Side-chain swaps in a nanobody against HPr from Roseburia porci

The binder covers a largely helical surface of the HPr family phosphocarrier protein from Roseburia porci, together with an adjoining strand and nearby loops. It is a nanobody of 113 residues, with three variable loops called CDR1, CDR2 and CDR3.

Target sequence: MPTGIYLIRSEKRKVRWVSMYIRLDSVEKVKEFVNNIQSCEGEIDLISGRYEVDGKSLLGVFSLDLTKPIEVRVQKDDMTGQLEQMLCRYST

Starting binder: QVQLQESGGGLVQAGGSLRLSCAASGNIDVLNGAGWYRQAPGKEREFVAAISGNGLTLYADSVKGRFTISRDNAKNTVYLQMNSLKPEDTAVYYCASAANRYWGQGTQVTVSS

Predicted structure:
């Protein structure tokens, strides 16, 4: 299953990003996801096609194409075990 | 430059109905993902409803079953039909675009008991 976290930036930079893919294929999942990440520290960005939205914005996330996998992008230091476990619930 | 303009607010008795409109001028794609928020005096702005680019809708629990969001792509306009209004719905209602964080100026809705 292609559900892992991917390192997408060089360690030579001061900021390292990781990403994984999720699917939010129902209104209930979108509401749950956004609610669950409100308390997380740091930026959580969602990318789908040309759109990049704040993962903590219900309007932003709901407006993405929910029929396709969504890339979640987080700074490596912000990818806590709790966050990773939560994201795996939605992984593709 | 894109402007969002809300209209349709006013004074209405409890149990009544209003229809809010949000028209975009400029880039027609602004309302491809759009929603409504509201802010009552002394409270934080809260989510009311959203419509996605492919027509899915989402509602706050407090308005579900009473409010309906819709979009008219030909007019580049998003609507909020508000039925069975309660005094608790009294607020300034704002239209918002998801993609570019555009906000309207707001329209006052006042529901009297």
């Amino acid at each position: 299953m292609p559900t892992g976290i991917y390192l997408i930036r060089s360690e030579k930079r001061k900021v390292r990003w990781v990403s994984m893919y999720i699917r939010l294929d129902s209104v209930e999942k979108v509401k749950e996801f956004v609610n669950n990440i409100q308390s997380c520290e740091g930026e959580i960005d969602l990318i789908s096609g040309r759109y990049e939205v704040d993962g903590k914005s219900l309007l932003g996330v709901f407006s993405l194409d929910l029929t396709k996998p969504i890339e979640v992008r987080v700074q490596k230091d912000d990818m806590t075990g709790q966050l990773e476990q939560m994201l795996c619930r939605y992984s593709t | 430059q894109v402007q969002l303009q809300e209209s349709g607010g006013g004074l209405v008795q409890a149990g009544g109905s209003l229809r809010l409109s949000c028209a975009a001028s400029g880039n027609i794609d602004v309302l491809n993902g759009a929603g409504w928020y509201r802010q009552a005096p002394g409270k934080e702005r809260e989510f009311v409803a959203a419509i996605s680019g492919n027509g899915l809708t989402l509602y706050a629990d407090s308005v579900k079953g009473r409010f309906t969001i819709s979009r008219d792509n030909a007019k580049n306009t998003v609507y909020l039909q508000m039925n069975s209004l309660k005094p608790e719905d009294t607020a300034v209602y704002y239209c918002a675009s998801a993609a570019n964080r555009y906000w309207g100026q707001g329209t006052q809705v006042t529901v009297s008991s």

Residues are numbered sequentially along each chain, without an antibody numbering scheme. Every structure and outcome here is computed rather than measured, with each effect inferred by comparing predicted interfaces.

At the start, the binder's CDR2 residues Ala50, Ser52 and Leu58 meet the target's Phe62. Binder framework residues Tyr37 and Phe47 touch target Leu59 and Leu58 respectively, and binder Asp61 forms a salt bridge with target Lys31. Each trial applies its swaps to the running best, initially this design, and is compared with it.

Per the model, G33D in trial 1 probably impairs recognition of the target. The binder's Gly33, in CDR1, only grazes target Ser63, and with aspartate the complex cannot be placed reliably. A charged group may be hard to accommodate so close to the target surface. The starting design remains the running best.

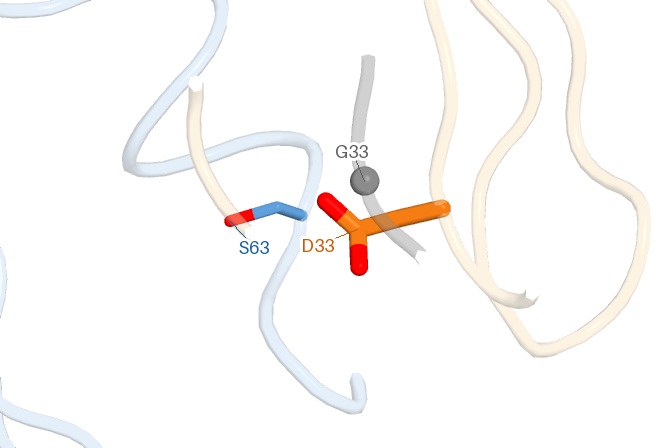
G33D beside target Ser63, with the old side chain gray, the new one orange and the target's residues blue. These views use one predicted model apiece and draw its polar contacts as dashes; a bond that most other predictions lack is treated as absent in the text.

Once G33A and A99E are made in trial 2, the predicted interaction with the target is strengthened. The binder's Ala33 rests against target Ser63, which glycine scarcely reached, while position 99 in CDR3 makes no lasting contact before or after. The binder also repositions, bringing its Leu56 against target Val27. A methyl group plausibly fills a small gap, although neither swap can be credited alone. Both carry forward.

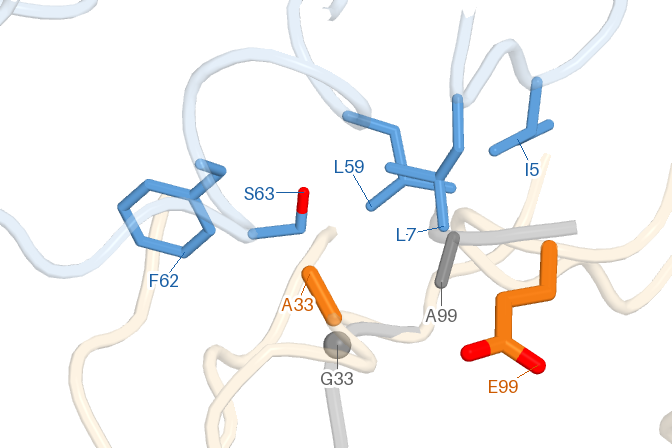
G33A and A99E, with the old binder laid onto the new pose and target Leu59, Phe62 and Ser63 among the residues drawn.

In trial 3, A50L with L58A keeps predicted binding about steady. On the binder, Leu50 reaches target Leu58 and Leu59 as well as Phe62, whereas Ala58 gives up target Val27, Lys31 and Leu58 and keeps only Phe62. The backbone of binder Tyr59 gains a hydrogen bond to target Lys31, and binder Leu56 leaves target Phe62. Nonpolar bulk added at one position may offset its removal from the other. The running best is unchanged.

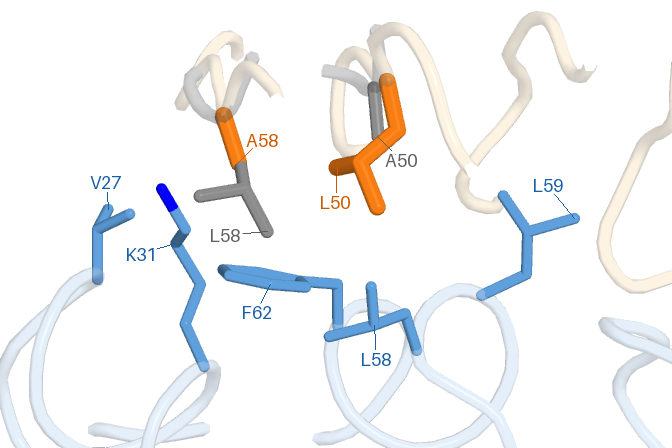
L58A and A50L with target Val27, Lys31, Leu58, Leu59 and Phe62.

The model suggests that N32R and N100H, in trial 4, probably enhance recognition. The binder's Asn32 had no persistent partner, but Arg32 lies against target Tyr51 and Ser63 and hydrogen-bonds to the serine as the binding orientation adjusts. Arginine's length and hydrogen-bond donors appear to suit this polar edge. Binder position 100 stays out of regular contact, so the visible gain is at 32, though the swaps are not separated. Both are kept.

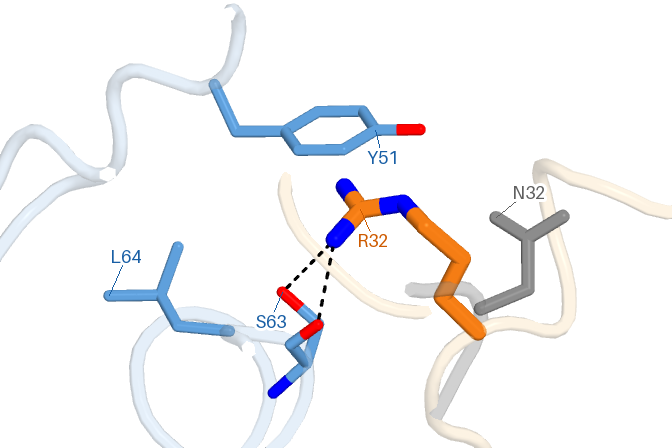
N32R with target Tyr51, Ser63 and Leu64.

With R32D and S52K made in trial 5, the modelled interaction is roughly preserved. The binder's Asp32 loses the arginine's contacts with target Tyr51 and Ser63. Its Lys52, where serine only met target Phe62, also reaches Ser63 and donates hydrogen bonds to the backbone of Phe62 and Leu64. Binder Tyr59 gains a backbone bond to target Lys31, while binder Ala33 slips off target Phe62. One long, basic side chain may be standing in for another. Neither swap is retained.

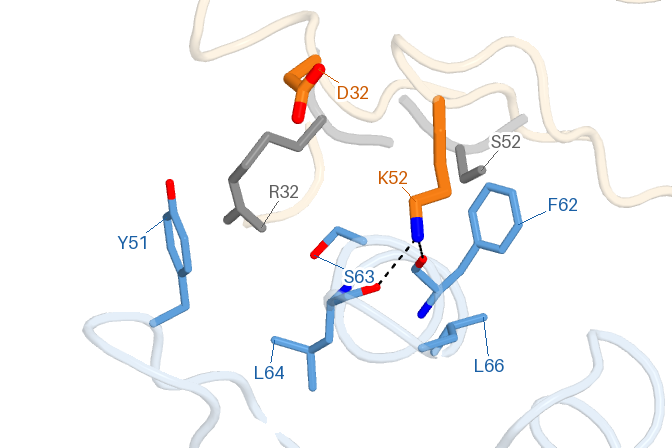
S52K and R32D with target Tyr51, Phe62, Ser63, Leu64 and Leu66.

In trial 6, the pair L58M and H100E raises predicted binding. The binder's Met58 keeps the leucine's contacts with target Val27, Lys31, Leu58 and Phe62 and adds Val30, as a flexible nonpolar chain might in an uneven hollow. Unlike the histidine, binder Glu100 engages the target, touching Leu59 and hydrogen-bonding to Ser57 and the Leu59 backbone. Carboxylates commonly accept such bonds near the start of a helix. Binder Tyr59 and Glu99 also gain hydrogen bonds, to target Lys31 and the Asp54 backbone respectively, while binder Ala98 leaves target Leu59. Either swap could contribute, and both join the running best.

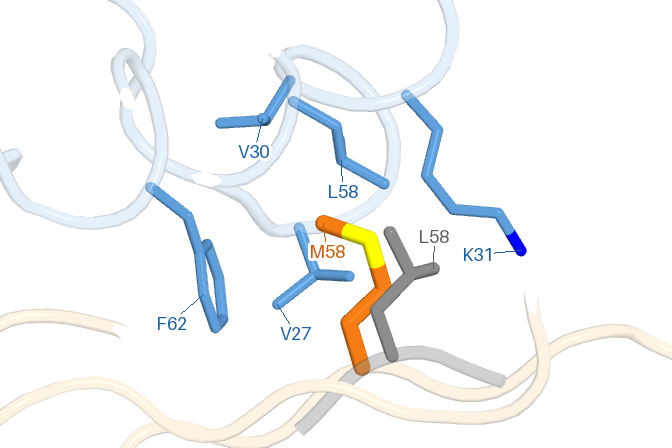
L58M with target Val27, Val30, Lys31, Leu58 and Phe62.

According to the model, A34V in trial 7 probably improves recognition. Alanine and valine at this CDR1 position both merely brush target Leu59, so the contacts do not explain the gain. Valine might brace the loop from within the binder. The swap carries forward.

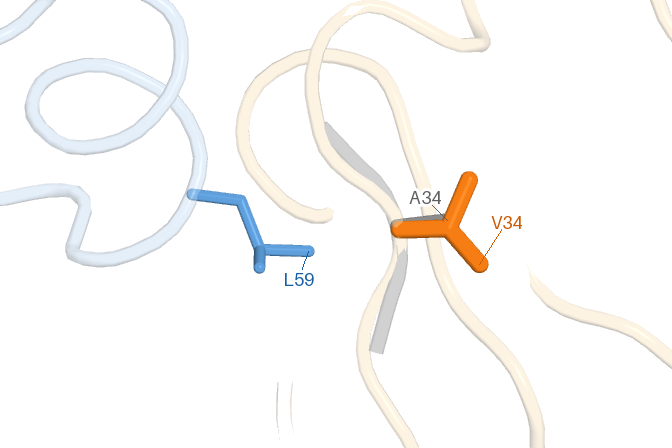
A34V with target Leu59.

Once R32D and M58F are made in trial 8, the predicted interaction is severely undermined. No dependable complex emerges. The swaps remove both the binder arginine bonded to target Ser63 and the methionine nestled among target Val27, Val30, Lys31, Leu58 and Phe62. R32D was tolerated alongside S52K, so the rigid ring at 58, the absence of that lysine, or both may be responsible. The running best stands.

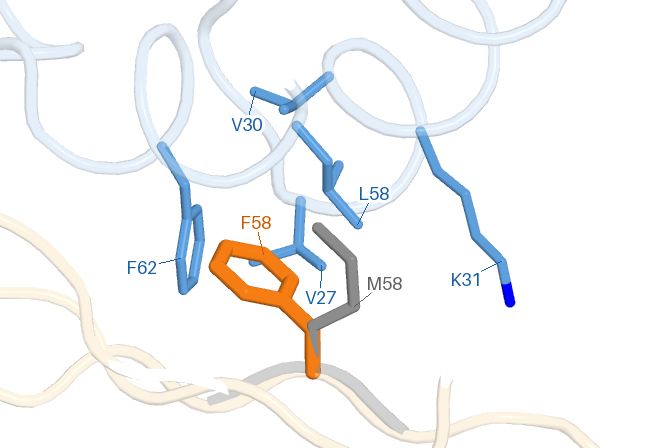
M58F, with the variant laid onto the earlier design's pose and target Val27, Val30, Lys31, Leu58 and Phe62 drawn.

In trial 9, D29N with A50S lowers predicted binding. The binder's Asp29 lightly touched target Arg50 and Tyr51, whereas Asn29 has no consistent contact. Binder Ser50 still meets target Phe62, but brings a hydroxyl to a nonpolar spot. The binder also loses the bond from its Arg32 to the target's Ser63 backbone, and its Met58 and Glu99 part from target Val30 and Val53 respectively. Lost charge attraction and added polarity are both plausible causes. The pair is dropped.

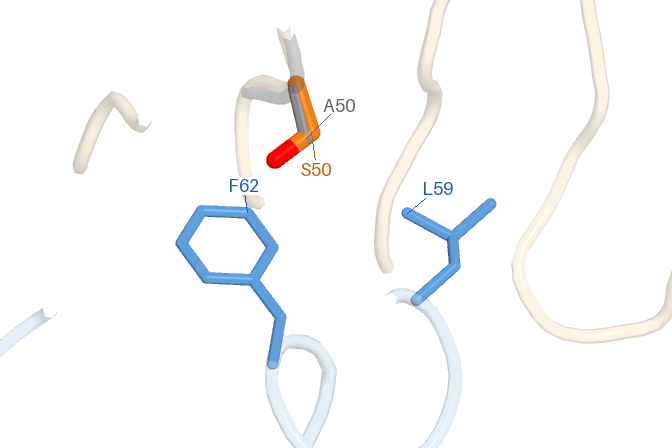
A50S, with the old binder laid onto the new pose and target Leu59 and Phe62 drawn.

Per the model, L56I and M58E in trial 10 probably impair recognition greatly. The binder's Ile56 touches target Phe62 as leucine did. Its Glu58 forms a salt bridge with target Lys31, but loses Val30 and Leu58 and sits near the like charge of Glu28. Hydrogen bonds from binder Tyr59 to target Lys31 and from binder Glu100 to the target's Leu58 backbone also disappear. The salt bridge seems poor payment for placing a charge in a greasy hollow, though L56I may share the blame. Neither is kept.

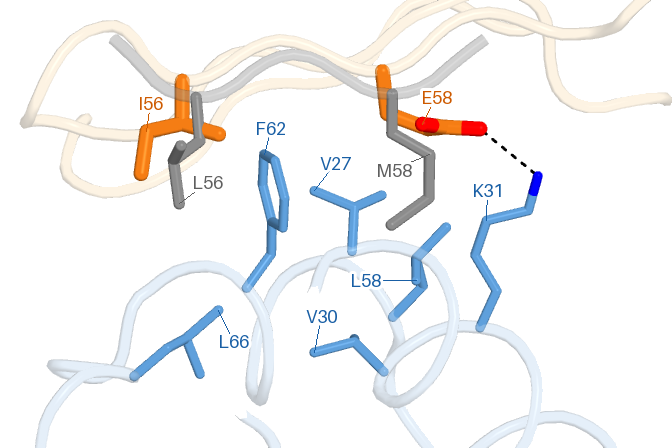
M58E and L56I with target Val27, Val30, Lys31, Leu58, Phe62 and Leu66.

After L56F and Y59N are made in trial 11, the modelled interaction is weakened. The binder's Phe56 still lies against target Phe62, and its Asn59 keeps the backbone hydrogen bond to target Lys31. These unchanged contacts leave the decline unexplained. The running best stays as it is.

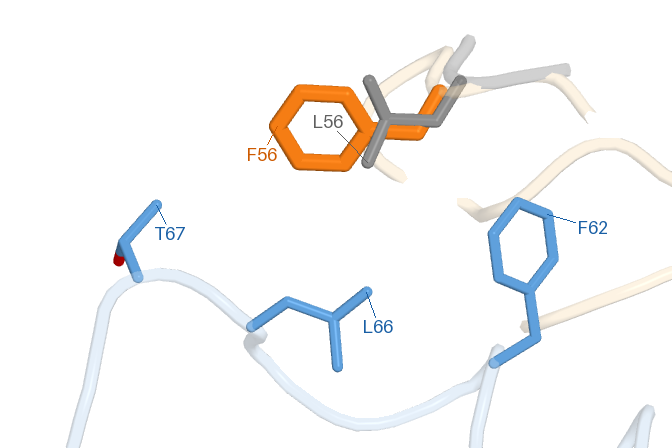
L56F with target Phe62, Leu66 and Thr67.

In trial 12, A33L sharply lowers predicted binding. The binder's Ala33 now fits against target Leu59, Phe62 and Ser63, and with leucine the model finds no convincing arrangement. Since aspartate also fared poorly here, the space probably admits a methyl group and little more. Alanine stays.

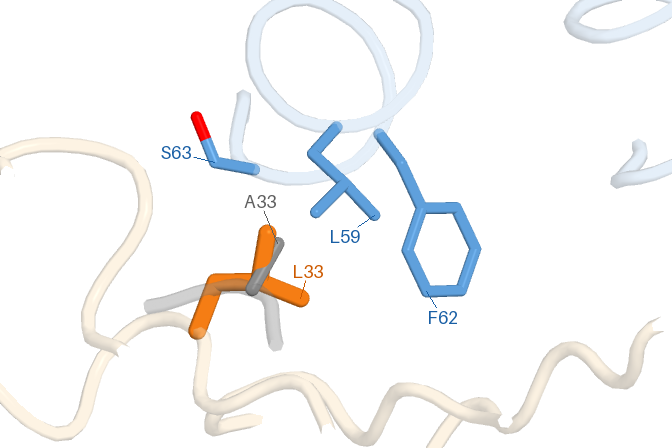
A33L with target Leu59, Phe62 and Ser63.

The model indicates that A50D and I51P, in trial 13, probably cause a large loss of recognition. The binder's Ala50 sat against target Phe62 and its Ile51 just reached that ring, but the variant's placement is uncertain. Aspartate would bury a charge against an aromatic side chain, and proline could distort the strand leading into CDR2. Both are discarded.

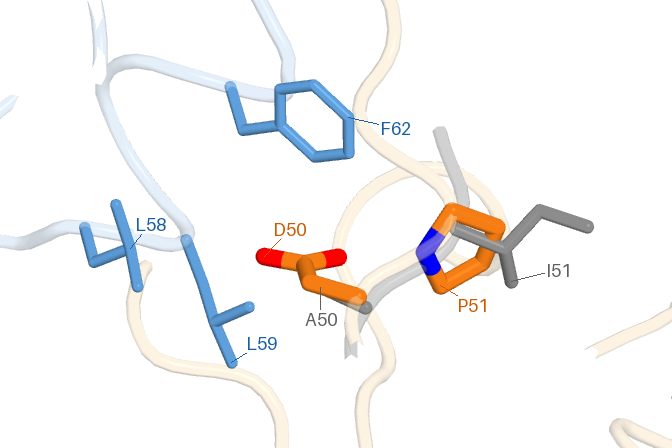
A50D and I51P, with the variant laid onto the earlier design's pose and target Leu58, Leu59 and Phe62 drawn.

Once G35R and T57I are made in trial 14, the predicted interaction is badly undermined. The binder's Gly35 skimmed target Leu59, and its Thr57 skimmed target Val27 and Phe62. The variant yields no trustworthy complex. Arginine may crowd the room that glycine leaves for the target's leucine, but its effect cannot be separated from that of T57I. The running best is retained.

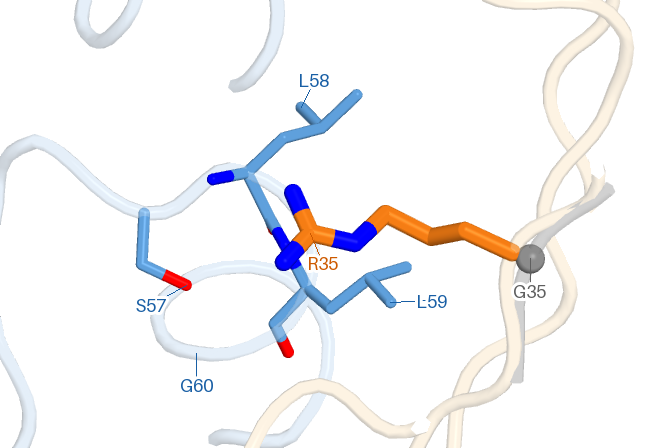
G35R, with the variant laid onto the earlier design's pose and target Ser57, Leu58, Leu59 and Gly60 drawn.

In trial 15, I51P with E99Y greatly lowers predicted binding. The binder's Glu99 lay along target Val53 and Ser57 and hydrogen-bonded to the Asp54 backbone, while its Ile51 had only a glancing contact with target Phe62. The variant cannot be positioned with confidence. Tyrosine may be unable to copy the carboxylate's bond, but the proline, shared with trial 13, could be enough by itself. Neither carries forward.

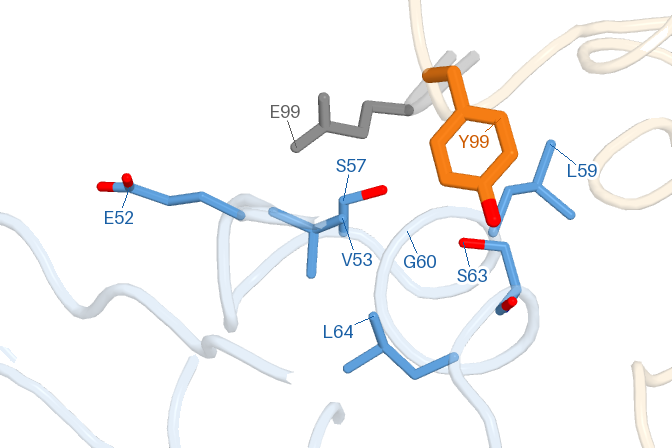
E99Y, with the variant laid onto the earlier design's pose and target Val53, Ser57 and Leu59 among the residues drawn.

Per the model, A50W and S97L in trial 16 probably impair recognition severely. Both enlarge small binder residues, Ala50 against target Phe62 and Ser97 at the fringe of target Leu59, and no reliable binding mode results. Leucine at 50 was accommodated when binder position 58 shrank, so tryptophan beside Met58 may overfill the space, as might Leu97. The pair is set aside.

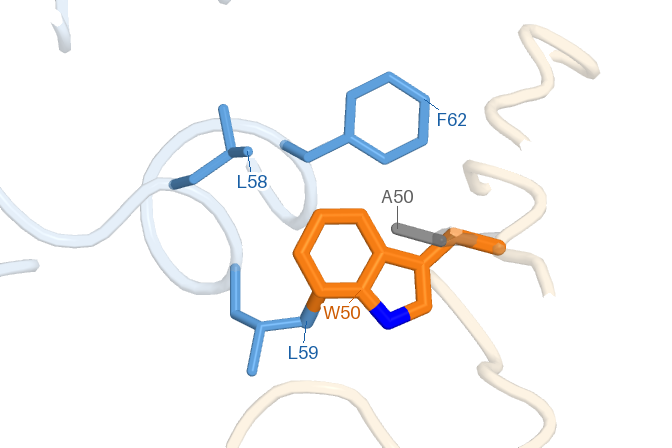
A50W with target Leu58, Leu59 and Phe62.

With M58F made alone in trial 17, the modelled interaction is much weakened. The binder's Phe58 keeps target Val27 and Phe62 and reaches Leu66, but abandons Val30, Lys31 and Leu58. Binder Arg32 loses its hydrogen bonds to target Ser63, and binder Ser52 leaves target Phe62. The ring apparently cannot settle where aliphatic chains do, which could also account for trial 8. Methionine stays.

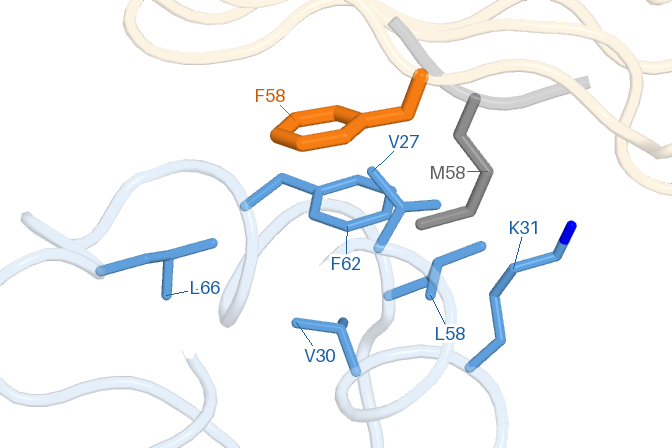
M58F with target Val27, Val30, Lys31, Leu58, Phe62 and Leu66.

In trial 18, S52I with E100R steeply lowers predicted binding. The binder's Ser52 touched target Phe62, and its Glu100 hydrogen-bonded to target Ser57 and the backbone of Leu58 and Leu59. The variant has no well-defined placement. Arginine cannot accept bonds from backbone amides as glutamate does, and branched isoleucine may fit poorly where slender lysine was tolerated. The running best is unchanged.

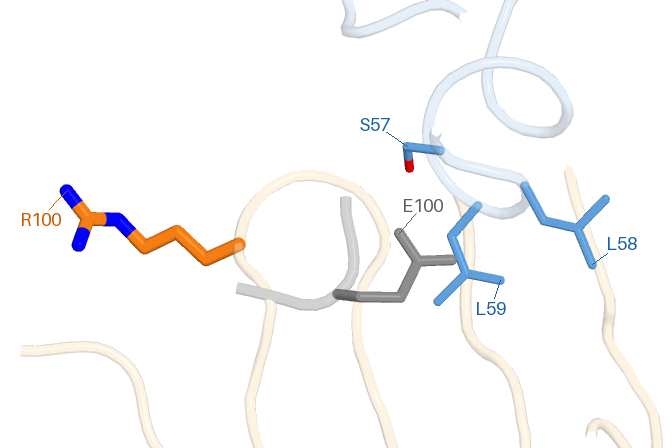
E100R, with the variant laid onto the earlier design's pose and target Ser57, Leu58 and Leu59 drawn.

The model suggests that I28S and G53Y, in trial 19, probably enhance recognition. The binder's Tyr53 leans on target Ser63, where glycine had no regular contact, while binder position 28 has none with either residue. Binder Asp29 and Arg32 gain hydrogen bonds to target Tyr51, with Asp29 also resting against it, although Arg32 gives up its bond to the Ser63 side chain. The ring may extend the covered surface and the serine may let CDR1 settle, but their shares are unknown. Both are kept.

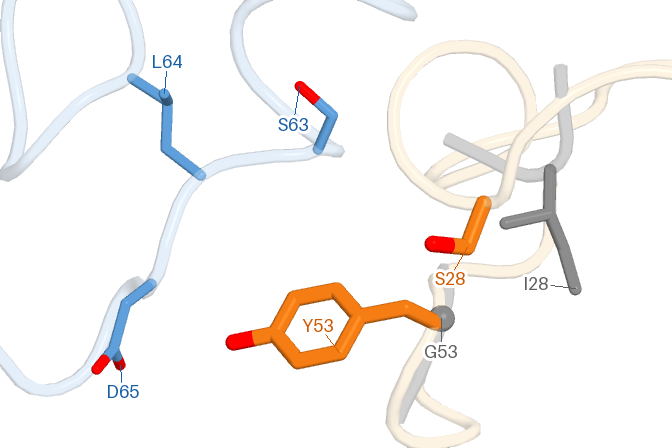
G53Y and I28S with target Ser63, Leu64 and Asp65.

That design is the overall best, with a confidently modelled interface and far better predicted binding than the start. It carries I28S, N32R, G33A, A34V, G53Y, L58M, A99E and N100E.

Final binder: QVQLQESGGGLVQAGGSLRLSCAASGNSDVLRAVGWYRQAPGKEREFVAAISYNGLTMYADSVKGRFTISRDNAKNTVYLQMNSLKPEDTAVYYCASAEERYWGQGTQVTVSS

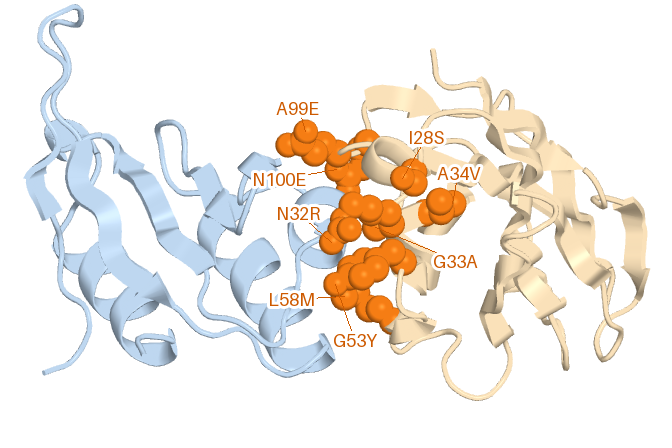
The whole final complex, with the target pale blue, the binder pale orange and the side chains that differ from the start shown as orange spheres.

The predictions favor a close nonpolar fit around the target's Leu58, Leu59 and Phe62. On the binder, this means a flexible aliphatic chain, here methionine, at 58 reaching toward target Val27 and Val30, small side chains at 33 and 50, and valine at 34, with Phe47, Ser52 and Leu56 completing the cover.

Around that core, the favored design has mostly polar partners. Binder Glu99 and Glu100 accept hydrogen bonds along the target's Asp54 and Ser57 to Leu59. Binder Arg32 and Tyr53 meet target Ser63, with Arg32 also bonding to target Tyr51. Binder Asp29 and Asp61 pair with target Arg50 and Lys31 respectively, and the binder's Tyr59 backbone also holds that lysine.

The clearest things to avoid in the binder are aspartate or leucine at 33 and phenylalanine at 58, each disfavored on its own. Paired swaps argue more tentatively against negative charge at 58, polar or very large residues at 50, proline at 51, added bulk at 35 or 97, and replacing the acidic side chains at 29, 99 and 100.